# Refining a nanobody against RecR

The target is the recombination protein RecR from Chloroflexota.

Target sequence: MSSNNQVSISSIITELIGHLGQLPGIGPKTAERLAFHIIKAPESKIIELSKSLEKSKQMLTFCKICFIVTENDPCSICTNEYRDKSVLCIVHDSIDAYAIENTNSYTGTYHILNGSISPINGIGPQELTISNLIERINKSTPKEIIIATNPTIEGDATSTYIINQITNNEIKISRLAIGIPIGGDLDYTDNKTLTQAFNSRQSIR

Starting nanobody, numbered sequentially along the chain: QVQLVESGGGLVQAGGSLRLSCAASGSLSNVVWMGWYRQAPGKQRELVAAIMNNGGIIYADSVKGRFTLSRDNAKNTVYLQMNSLKPEDTAVYYCNVLARRSYWGQGTQVTVSS

The two are predicted to dock like this:
Amino acid sequence: MSSNNQVSISSIITELIGHLGQLPGIGPKTAERLAFHIIKAPESKIIELSKSLEKSKQMLTFCKICFIVTENDPCSICTNEYRDKSVLCIVHDSIDAYAIENTNSYTGTYHILNGSISPINGIGPQELTISNLIERINKSTPKEIIIATNPTIEGDATSTYIINQITNNEIKISRLAIGIPIGGDLDYTDNKTLTQAFNSRQSIR
Amino acid sequence: QVQLVESGGGLVQAGGSLRLSCAASGSLSNVVWMGWYRQAPGKQRELVAAIMNNGGIIYADSVKGRFTLSRDNAKNTVYLQMNSLKPEDTAVYYCNVLARRSYWGQGTQVTVSS
Repeated sequence: MSSNNQVSISSIITELIGHLGQLPGIGPKTAERLAFHIIKAPESKIIELSKSLEKSKQMLTFCKICFIVTENDPCSICTNEYRDKSVLCIVHDSIDAYAIENTNSYTGTYHILNGSISPINGIGPQELTISNLIERINKSTPKEIIIATNPTIEGDATSTYIINQITNNEIKISRLAIGIPIGGDLDYTDNKTLTQAFNSRQSIR
Repeated sequence: QVQLVESGGGLVQAGGSLRLSCAASGSLSNVVWMGWYRQAPGKQRELVAAIMNNGGIIYADSVKGRFTLSRDNAKNTVYLQMNSLKPEDTAVYYCNVLARRSYWGQGTQVTVSS
């Protein structure tokens, strides 16, 4: 045997690295660094993390109205009487809705699609909450629908499909504007964003 | 009712080329995508290429650089130029359009001999 003195990494450590590496945005090197940080951390902090992971799977659900991740069904947004129920904002995922909430600038309600239509990944409209969205639109008849899907090929396909399903022509349909970031430099803005900002320029007079 | 009419399939030697076309007959509006899927015997249907409503084109990794999708908007037709064909490209090729509904062609056989 040519490798009898090689020390192999513990299978416990390898398993932990593997689980962390399955998370989106976490590559093999980052997963390794996180795993060793966890191993060195105080046990009580890691037990708290473990309990939090378990609780998130046991106590969170999806709102039956808007499909946001929530502790209570229906969620606190859908049950809030001060929310403008006539404006409906459509997003891909709960994290997008919470990003909009963090601006403190939106007072309407949401619908969470739970993904994007993707021809390459075999994800069609039926794998998303689109049928629930269309039923909701038909029943509640909002005055405005705001398309806040991502400005990607798949996001654009998703929004186009949804718009195709909306038959009431009196509903205002709008989308989030794409533009130069506040405080950003023009020459550091990517070509697609700059093109969209230019094409969507607003008149001052 | 929309019907999709495919043409251009057939038998070709490895390294050869074929051009598939798919014309939509009938009224077709608000297209989300148009493109091609394929299904080899015993395998699941997989995307080959699609052109999206914004003009963006998606290719499967296995065909990038060899296949070119193009669209004639005036004719509601998509073309798939298949170059450098390999035996593993052998499949039934289906035209697909997603609009208010999903429309499928009957399929055209492409066979690449080694």

Every structure and binding outcome here is a computer prediction, and none has been measured in an experiment.

## Step 1. Y59F

Q: What happens when Y59F removes a tyrosine hydroxyl from the binder's CDR2?

A: Predicted binding is about the same, so the starting design remains the template on which changes are made. Both rings only graze the target's I120, which suggests the hydroxyl has little to do. Binder N53 also loses its hydrogen bond and packing with target T160, at no evident cost.

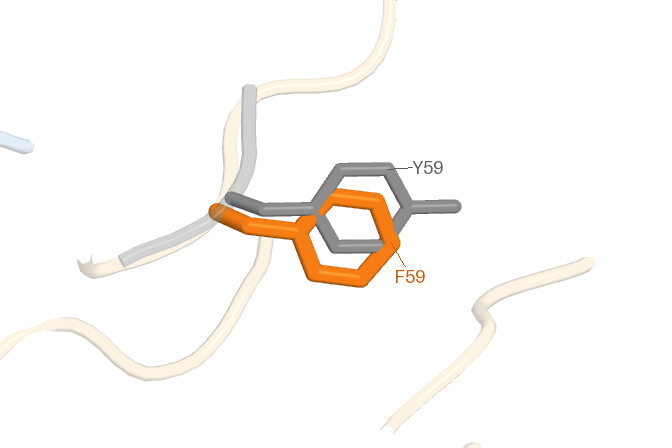
Y59F with the old side chain gray and the new one orange; target residues are blue in these close-ups, but none is near enough to appear here. Dashes in these pictures mark polar contacts in a single prediction; the description keeps to bonds found in a majority of the models.

## Step 2. N30T and V31H

Q: How does the design respond to N30T and V31H together in CDR1?

A: The pair is predicted to impair binding severely and is dropped. In the template, binder N30 rests against target N164 and hydrogen-bonds to it through the backbone, while V31 just brushes target T160. The variant has no reliable docked position, so its contacts cannot explain the loss, and neither change can be singled out.

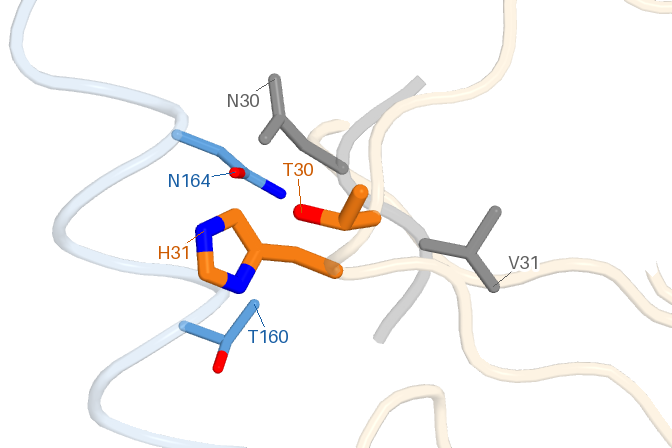
N30T and V31H near target T160 and N164, with the variant laid onto the earlier pose.

## Step 3. Y59R

Q: What does Y59R do by placing a positive charge in CDR2?

A: The modelled interaction holds steady, and the template stays. Arginine, like tyrosine, only skims target I120, and binder N53 again loses its packing against target T160. Position 59 seems too peripheral for ring or charge to matter.

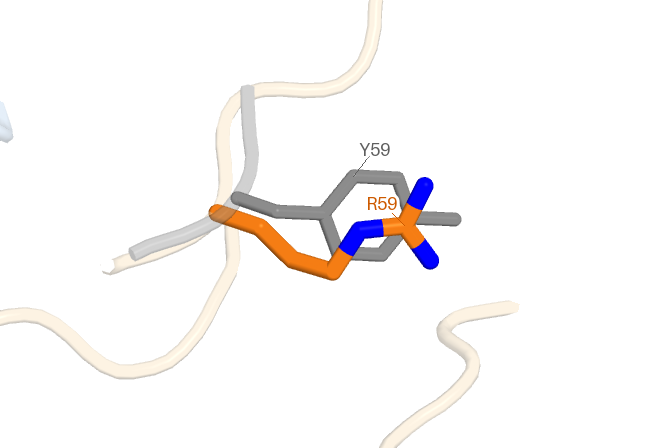
Y59R, with no target residue close enough to draw.

## Step 4. A99Y

Q: What follows when A99Y puts a large ring into CDR3?

A: The variant performs like the template in silico and is not kept. Alanine lies at the fringe of target Y161, N164 and Q165. Tyrosine reaches far enough to lean on N164, but binder N30 stops packing there, so one contact may simply replace another.

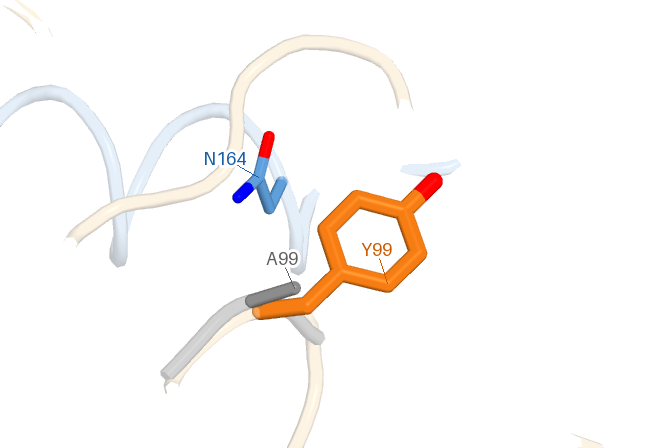
A99Y beside target N164.

## Step 5. N53S

Q: How does N53S, which shortens a polar side chain in CDR2, affect binding?

A: Predicted binding hardly moves, and the template is retained. Asparagine sits against target T160 and hydrogen-bonds to it, whereas serine scarcely reaches it. That bond appears dispensable, perhaps because water can satisfy the same polar groups.

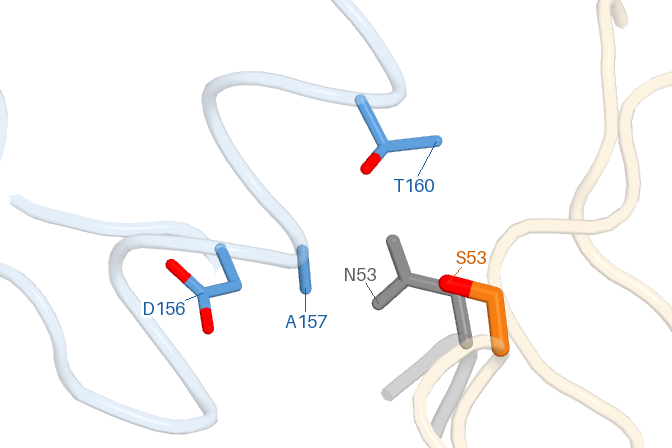
N53S with target D156, A157 and T160.

## Step 6. G56I and R100E

Q: What comes of combining G56I in CDR2 with R100E in CDR3?

A: This design is predicted to bind more tightly and becomes the template. Isoleucine 56 lies against target I153, which glycine hardly reached. Binder R100 had hydrogen bonds to the backbone of target N164 and, through its own backbone, to Q165, while glutamate has no stable partner.

The binder also shifts. Its N30 leaves target N164, its V32 gives up A157 and gains I117 and P125, and its W33 picks up S118. Closer packing around the target's I117 loop may outweigh the lost hydrogen bonds, but this step cannot divide the credit between the changes.

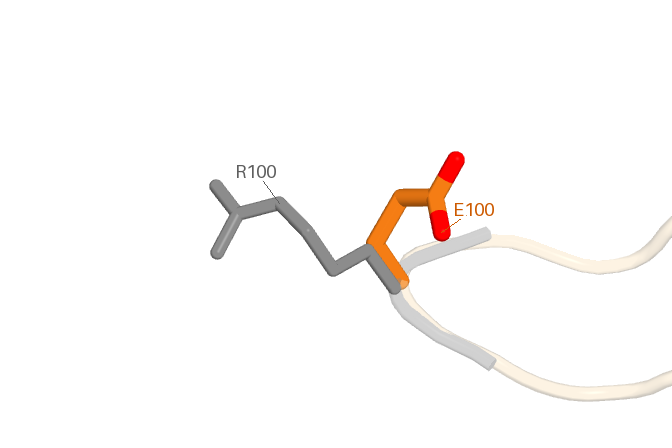
R100E with the old binder laid onto the new pose and no target residue close enough to draw.

## Step 7. A50P

Q: What is the effect of A50P at the start of CDR2?

A: The modelled interaction gets much weaker, and alanine stays. Its methyl group sits against target P119, whereas the new proline only grazes target I153. In the shifted pose, binder W33 loses I117 and S118, V32 loses P125, and both meet A157, while binder Y37 gains I120. Proline restricts the backbone and lacks an amide hydrogen, so it may distort a closely fitted spot.

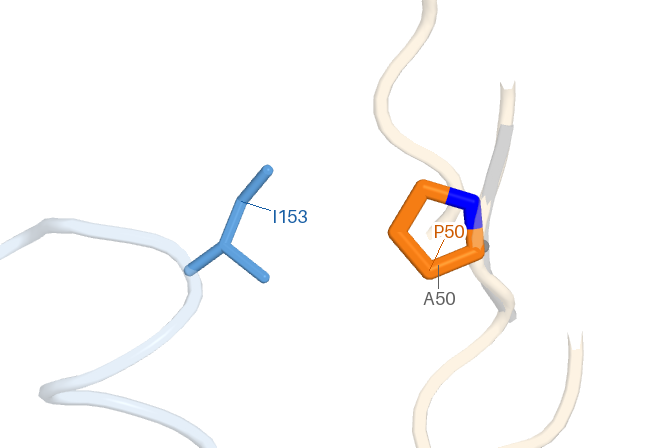
A50P near target I153, with the old binder laid onto the new pose.

## Step 8. A50L

Q: And what does A50L, a larger nonpolar side chain at the same position, do?

A: It is expected to give a weaker binder and is set aside. Leucine still contacts target P119, but the pose moves. Binder V32 trades I117 and P125 for A157 and T160, W33 loses S118, and N30 regains its backbone hydrogen bond to N164. Along with the proline result, this suggests that P119 leaves room only for a small, undisruptive neighbour.

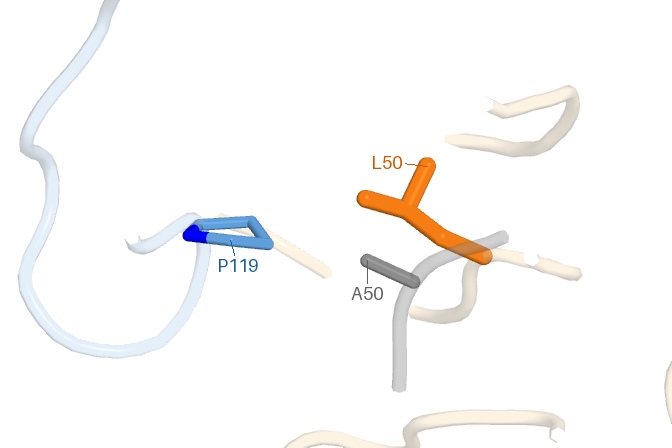
A50L against target P119.

## Step 9. M52F

Q: How does the design fare with M52F, a ring in place of a flexible CDR2 chain?

A: It underperforms the template in silico, so methionine remains. Phenylalanine keeps methionine's contacts with target P119 and A157 and adds I153. However, the binder moves, with its V32 losing I117 and P125 and its W33 losing S118. New contacts from binder N30 to N164, V32 to A157 and L98 to I117 apparently do not compensate. The rigid ring may be too bulky for this seat.

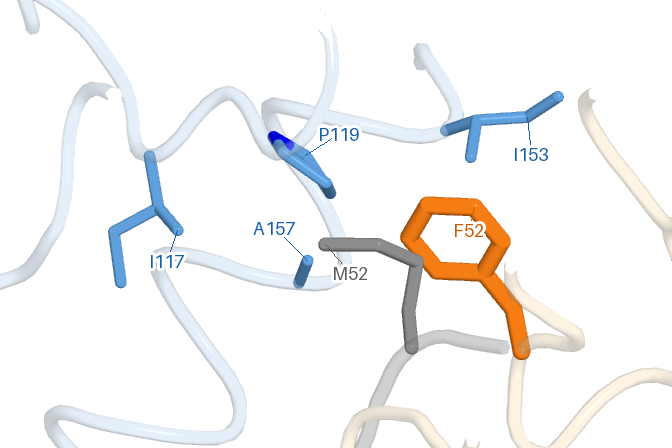
M52F among target I117, P119, I153 and A157.

## Step 10. N54I

Q: What happens when N54I makes a polar CDR2 position hydrophobic?

A: Predicted binding stays level, and the change is not adopted. Asparagine touches target A157 and T160, while isoleucine lies against I153 and D156 on the same helix. Binder N53 gains packing with A157, and W33 loses G122. The result looks like an even exchange.

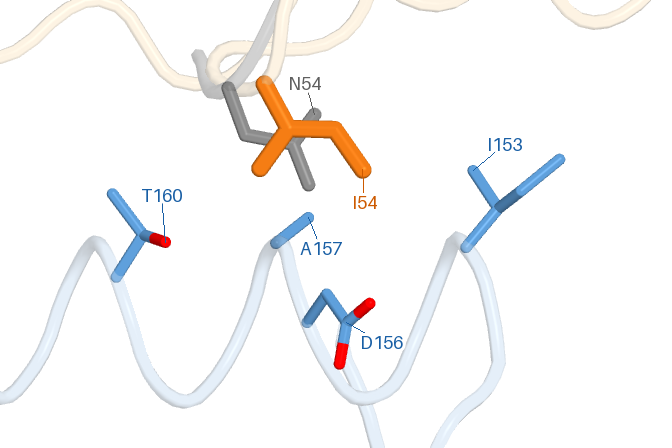
N54I with target I153, D156, A157 and T160.

## Step 11. N53F

Q: What does N53F bring about by placing an aromatic ring in CDR2?

A: It is predicted to improve binding and joins the template. In the shifted pose from step 6, asparagine rests on target T160 and hydrogen-bonds to the backbone of A157. Phenylalanine gives up that bond and spreads across A157, T160 and Y161. Their methyl groups and ring offer a largely nonpolar surface, and covering it may explain the gain, even though binder V32 loses I117 and Y161 and M52 loses A157.

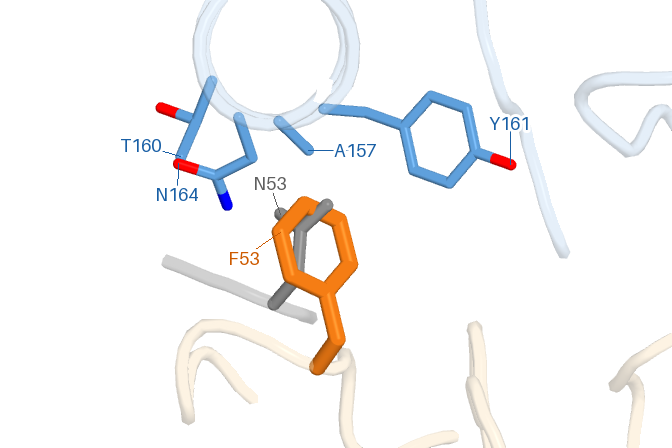
N53F with target A157, T160, Y161 and N164.

## Step 12. F53L and I58N

Q: What is the result of pairing F53L with I58N, both in CDR2?

A: The variant is predicted to bind far more weakly and is discarded. Leucine 53 touches target N164 instead of A157, T160 and Y161. Binder I58 spanned target P119, I120 and I153, and asparagine keeps only I153. As the pose shifts, binder W33 leaves I117, S118 and G122 for I153 and A157, and Y37 gains I120. A polar amide plausibly suits the greasy patch under position 58 poorly, but either change could be responsible.

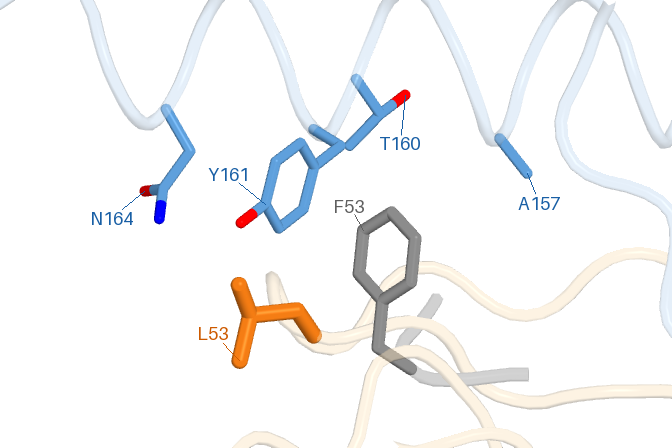
F53L with target A157, T160, Y161 and N164.

## Step 13. V32I

Q: What does V32I, one extra carbon in CDR1, do to binding?

A: The modelled interaction is essentially unchanged, so valine stays. Isoleucine keeps the contact with target P125 and extends to Y161. Either branched nonpolar side chain seems adequate, and the extra reach brings no clear benefit.

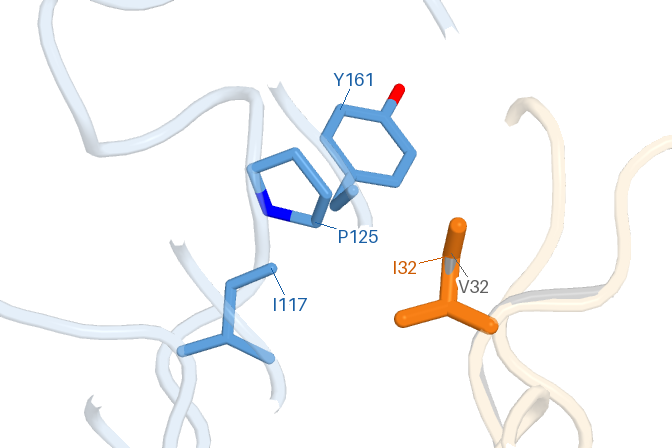
V32I with target I117, P125 and Y161.

## Step 14. M52L

Q: How does M52L, a branched chain of similar size in CDR2, compare?

A: It matches the template in silico and is not carried forward. Leucine rests on target P119 as methionine does, and binder V32 regains I117. Set beside M52F, this suggests that position 52 accepts a medium aliphatic chain more readily than a ring.

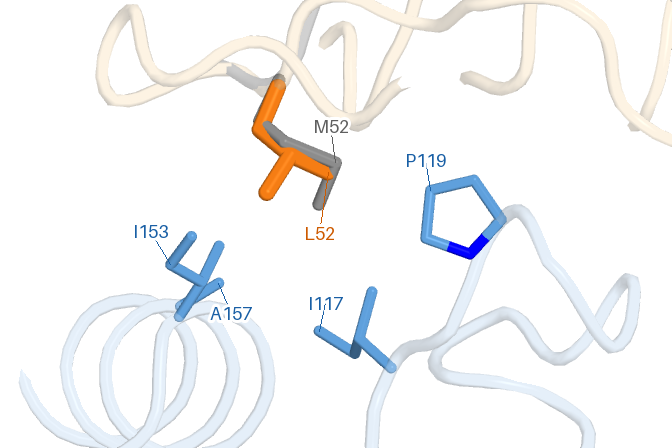
M52L among target I117, P119, I153 and A157.

## Step 15. F53Q

Q: What follows when F53Q replaces the CDR2 ring with a long polar side chain?

A: The variant is expected to bind about as well, and phenylalanine is retained. Glutamine keeps only target Y161, letting go of A157 and T160. Meanwhile binder V32 recovers I117 and Y161, and M52 recovers A157, which may make up the difference. An aromatic ring therefore seems optional. Reaching Y161, as phenylalanine and glutamine do and asparagine does not, may matter more.

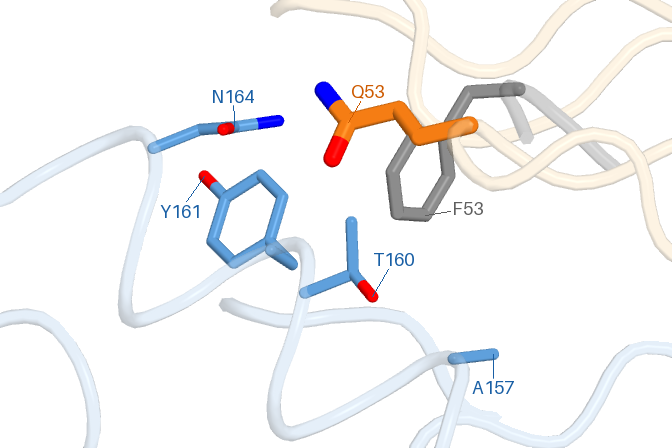
F53Q with target A157, T160, Y161 and N164.

## Step 16. I56G

Q: What happens when I56G restores the original glycine in CDR2?

A: The modelled interaction gets stronger, and this becomes the template. By now isoleucine only brushes target I153, as does glycine, so little is surrendered. Binder V32 regains I117, and M52 and N54 both settle against A157. Glycine's flexibility may let the loop fit better. At least with F53 present, the isoleucine from step 6 is unnecessary.

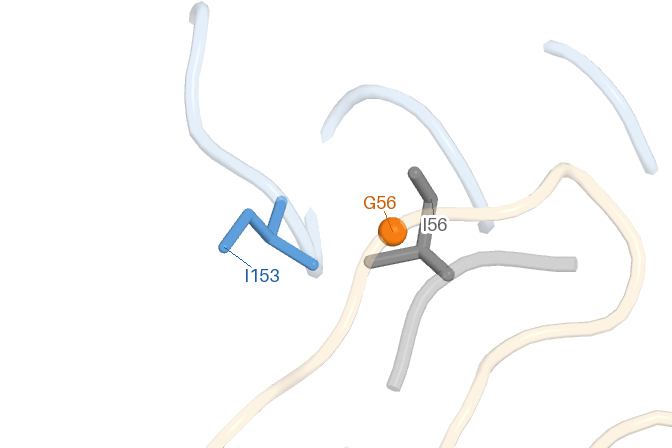
I56G near target I153.

## Step 17. V32D

Q: How does the design respond when V32D puts a negative charge in CDR1?

A: It is expected to be a much weaker binder, and valine is kept. Valine contacts target I117 and P125, while aspartate holds only P125. These nonpolar neighbours cannot replace the water a carboxylate sheds on binding, which probably explains why aspartate is costly where isoleucine is tolerated.

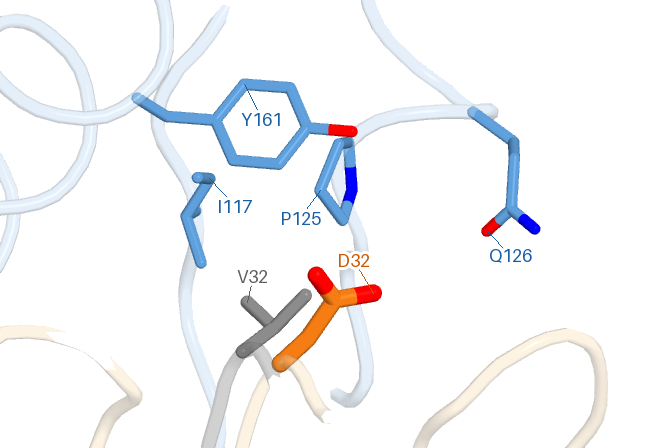
V32D with target I117, P125, Q126 and Y161.

## Step 18. E100Y

Q: What does E100Y do by exchanging a CDR3 charge for an aromatic ring?

A: Predicted binding is much the same, and the template stands. Both side chains make only glancing contact with target Q126, so the negative charge does not appear essential.

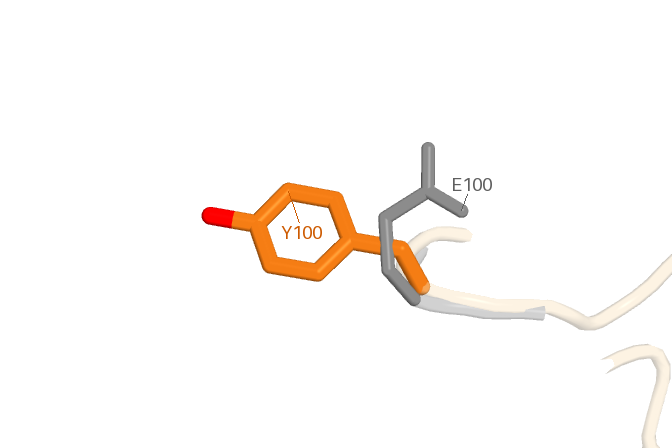
E100Y, with no target residue close enough to draw.

## What this target wants from a binder

The best design is the template from step 16, which differs from the start by N53F and R100E. It is predicted to bind far more tightly than the starting nanobody, and its interface is modelled with confidence.

Final sequence: QVQLVESGGGLVQAGGSLRLSCAASGSLSNVVWMGWYRQAPGKQRELVAAIMFNGGIIYADSVKGRFTLSRDNAKNTVYLQMNSLKPEDTAVYYCNVLAERSYWGQGTQVTVSS

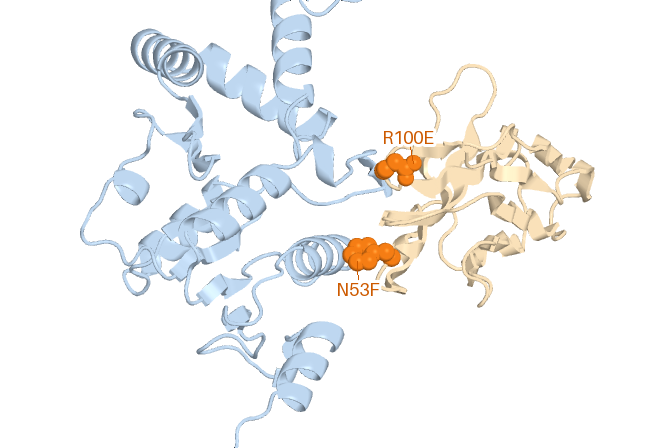
The final complex, with the target pale blue, the binder pale orange and the side chains that differ from the start as orange spheres.

The predictions favor close, mostly nonpolar packing on two neighbouring parts of the target. The first runs from I117 to P125. Binder W33 covers I117, S118, P119, G122 and I123, and V32 meets I117 and P125. Binder L47, A50, M52 and I58 gather around P119, and Y37 hydrogen-bonds to its backbone. W33, Y37 and L47 are never varied, so their importance is inferred from contacts alone.

The second is the target helix carrying I153, A157, T160 and Y161. Binder I58 bridges from P119 and I120 to I153 and E154, M52 and N54 touch A157, and F53 lies across A157, T160 and Y161.

On the binder, the predictions favor valine or isoleucine at 32, alanine at 50, methionine or leucine at 52, phenylalanine or glutamine at 53, and glycine at 56. Isoleucine at 58 looks worth keeping, although it is never changed alone. Positions 54, 59 and 99 tolerate the changes tried, and 100 accepts glutamate or tyrosine.

They disfavor aspartate at 32, proline or leucine at 50, phenylalanine at 52, and the pairs N30T with V31H and F53L with I58N. Above all, they disfavor changes that pull binder V32 and W33 away from the target's I117 to P125 stretch, even when new contacts form elsewhere.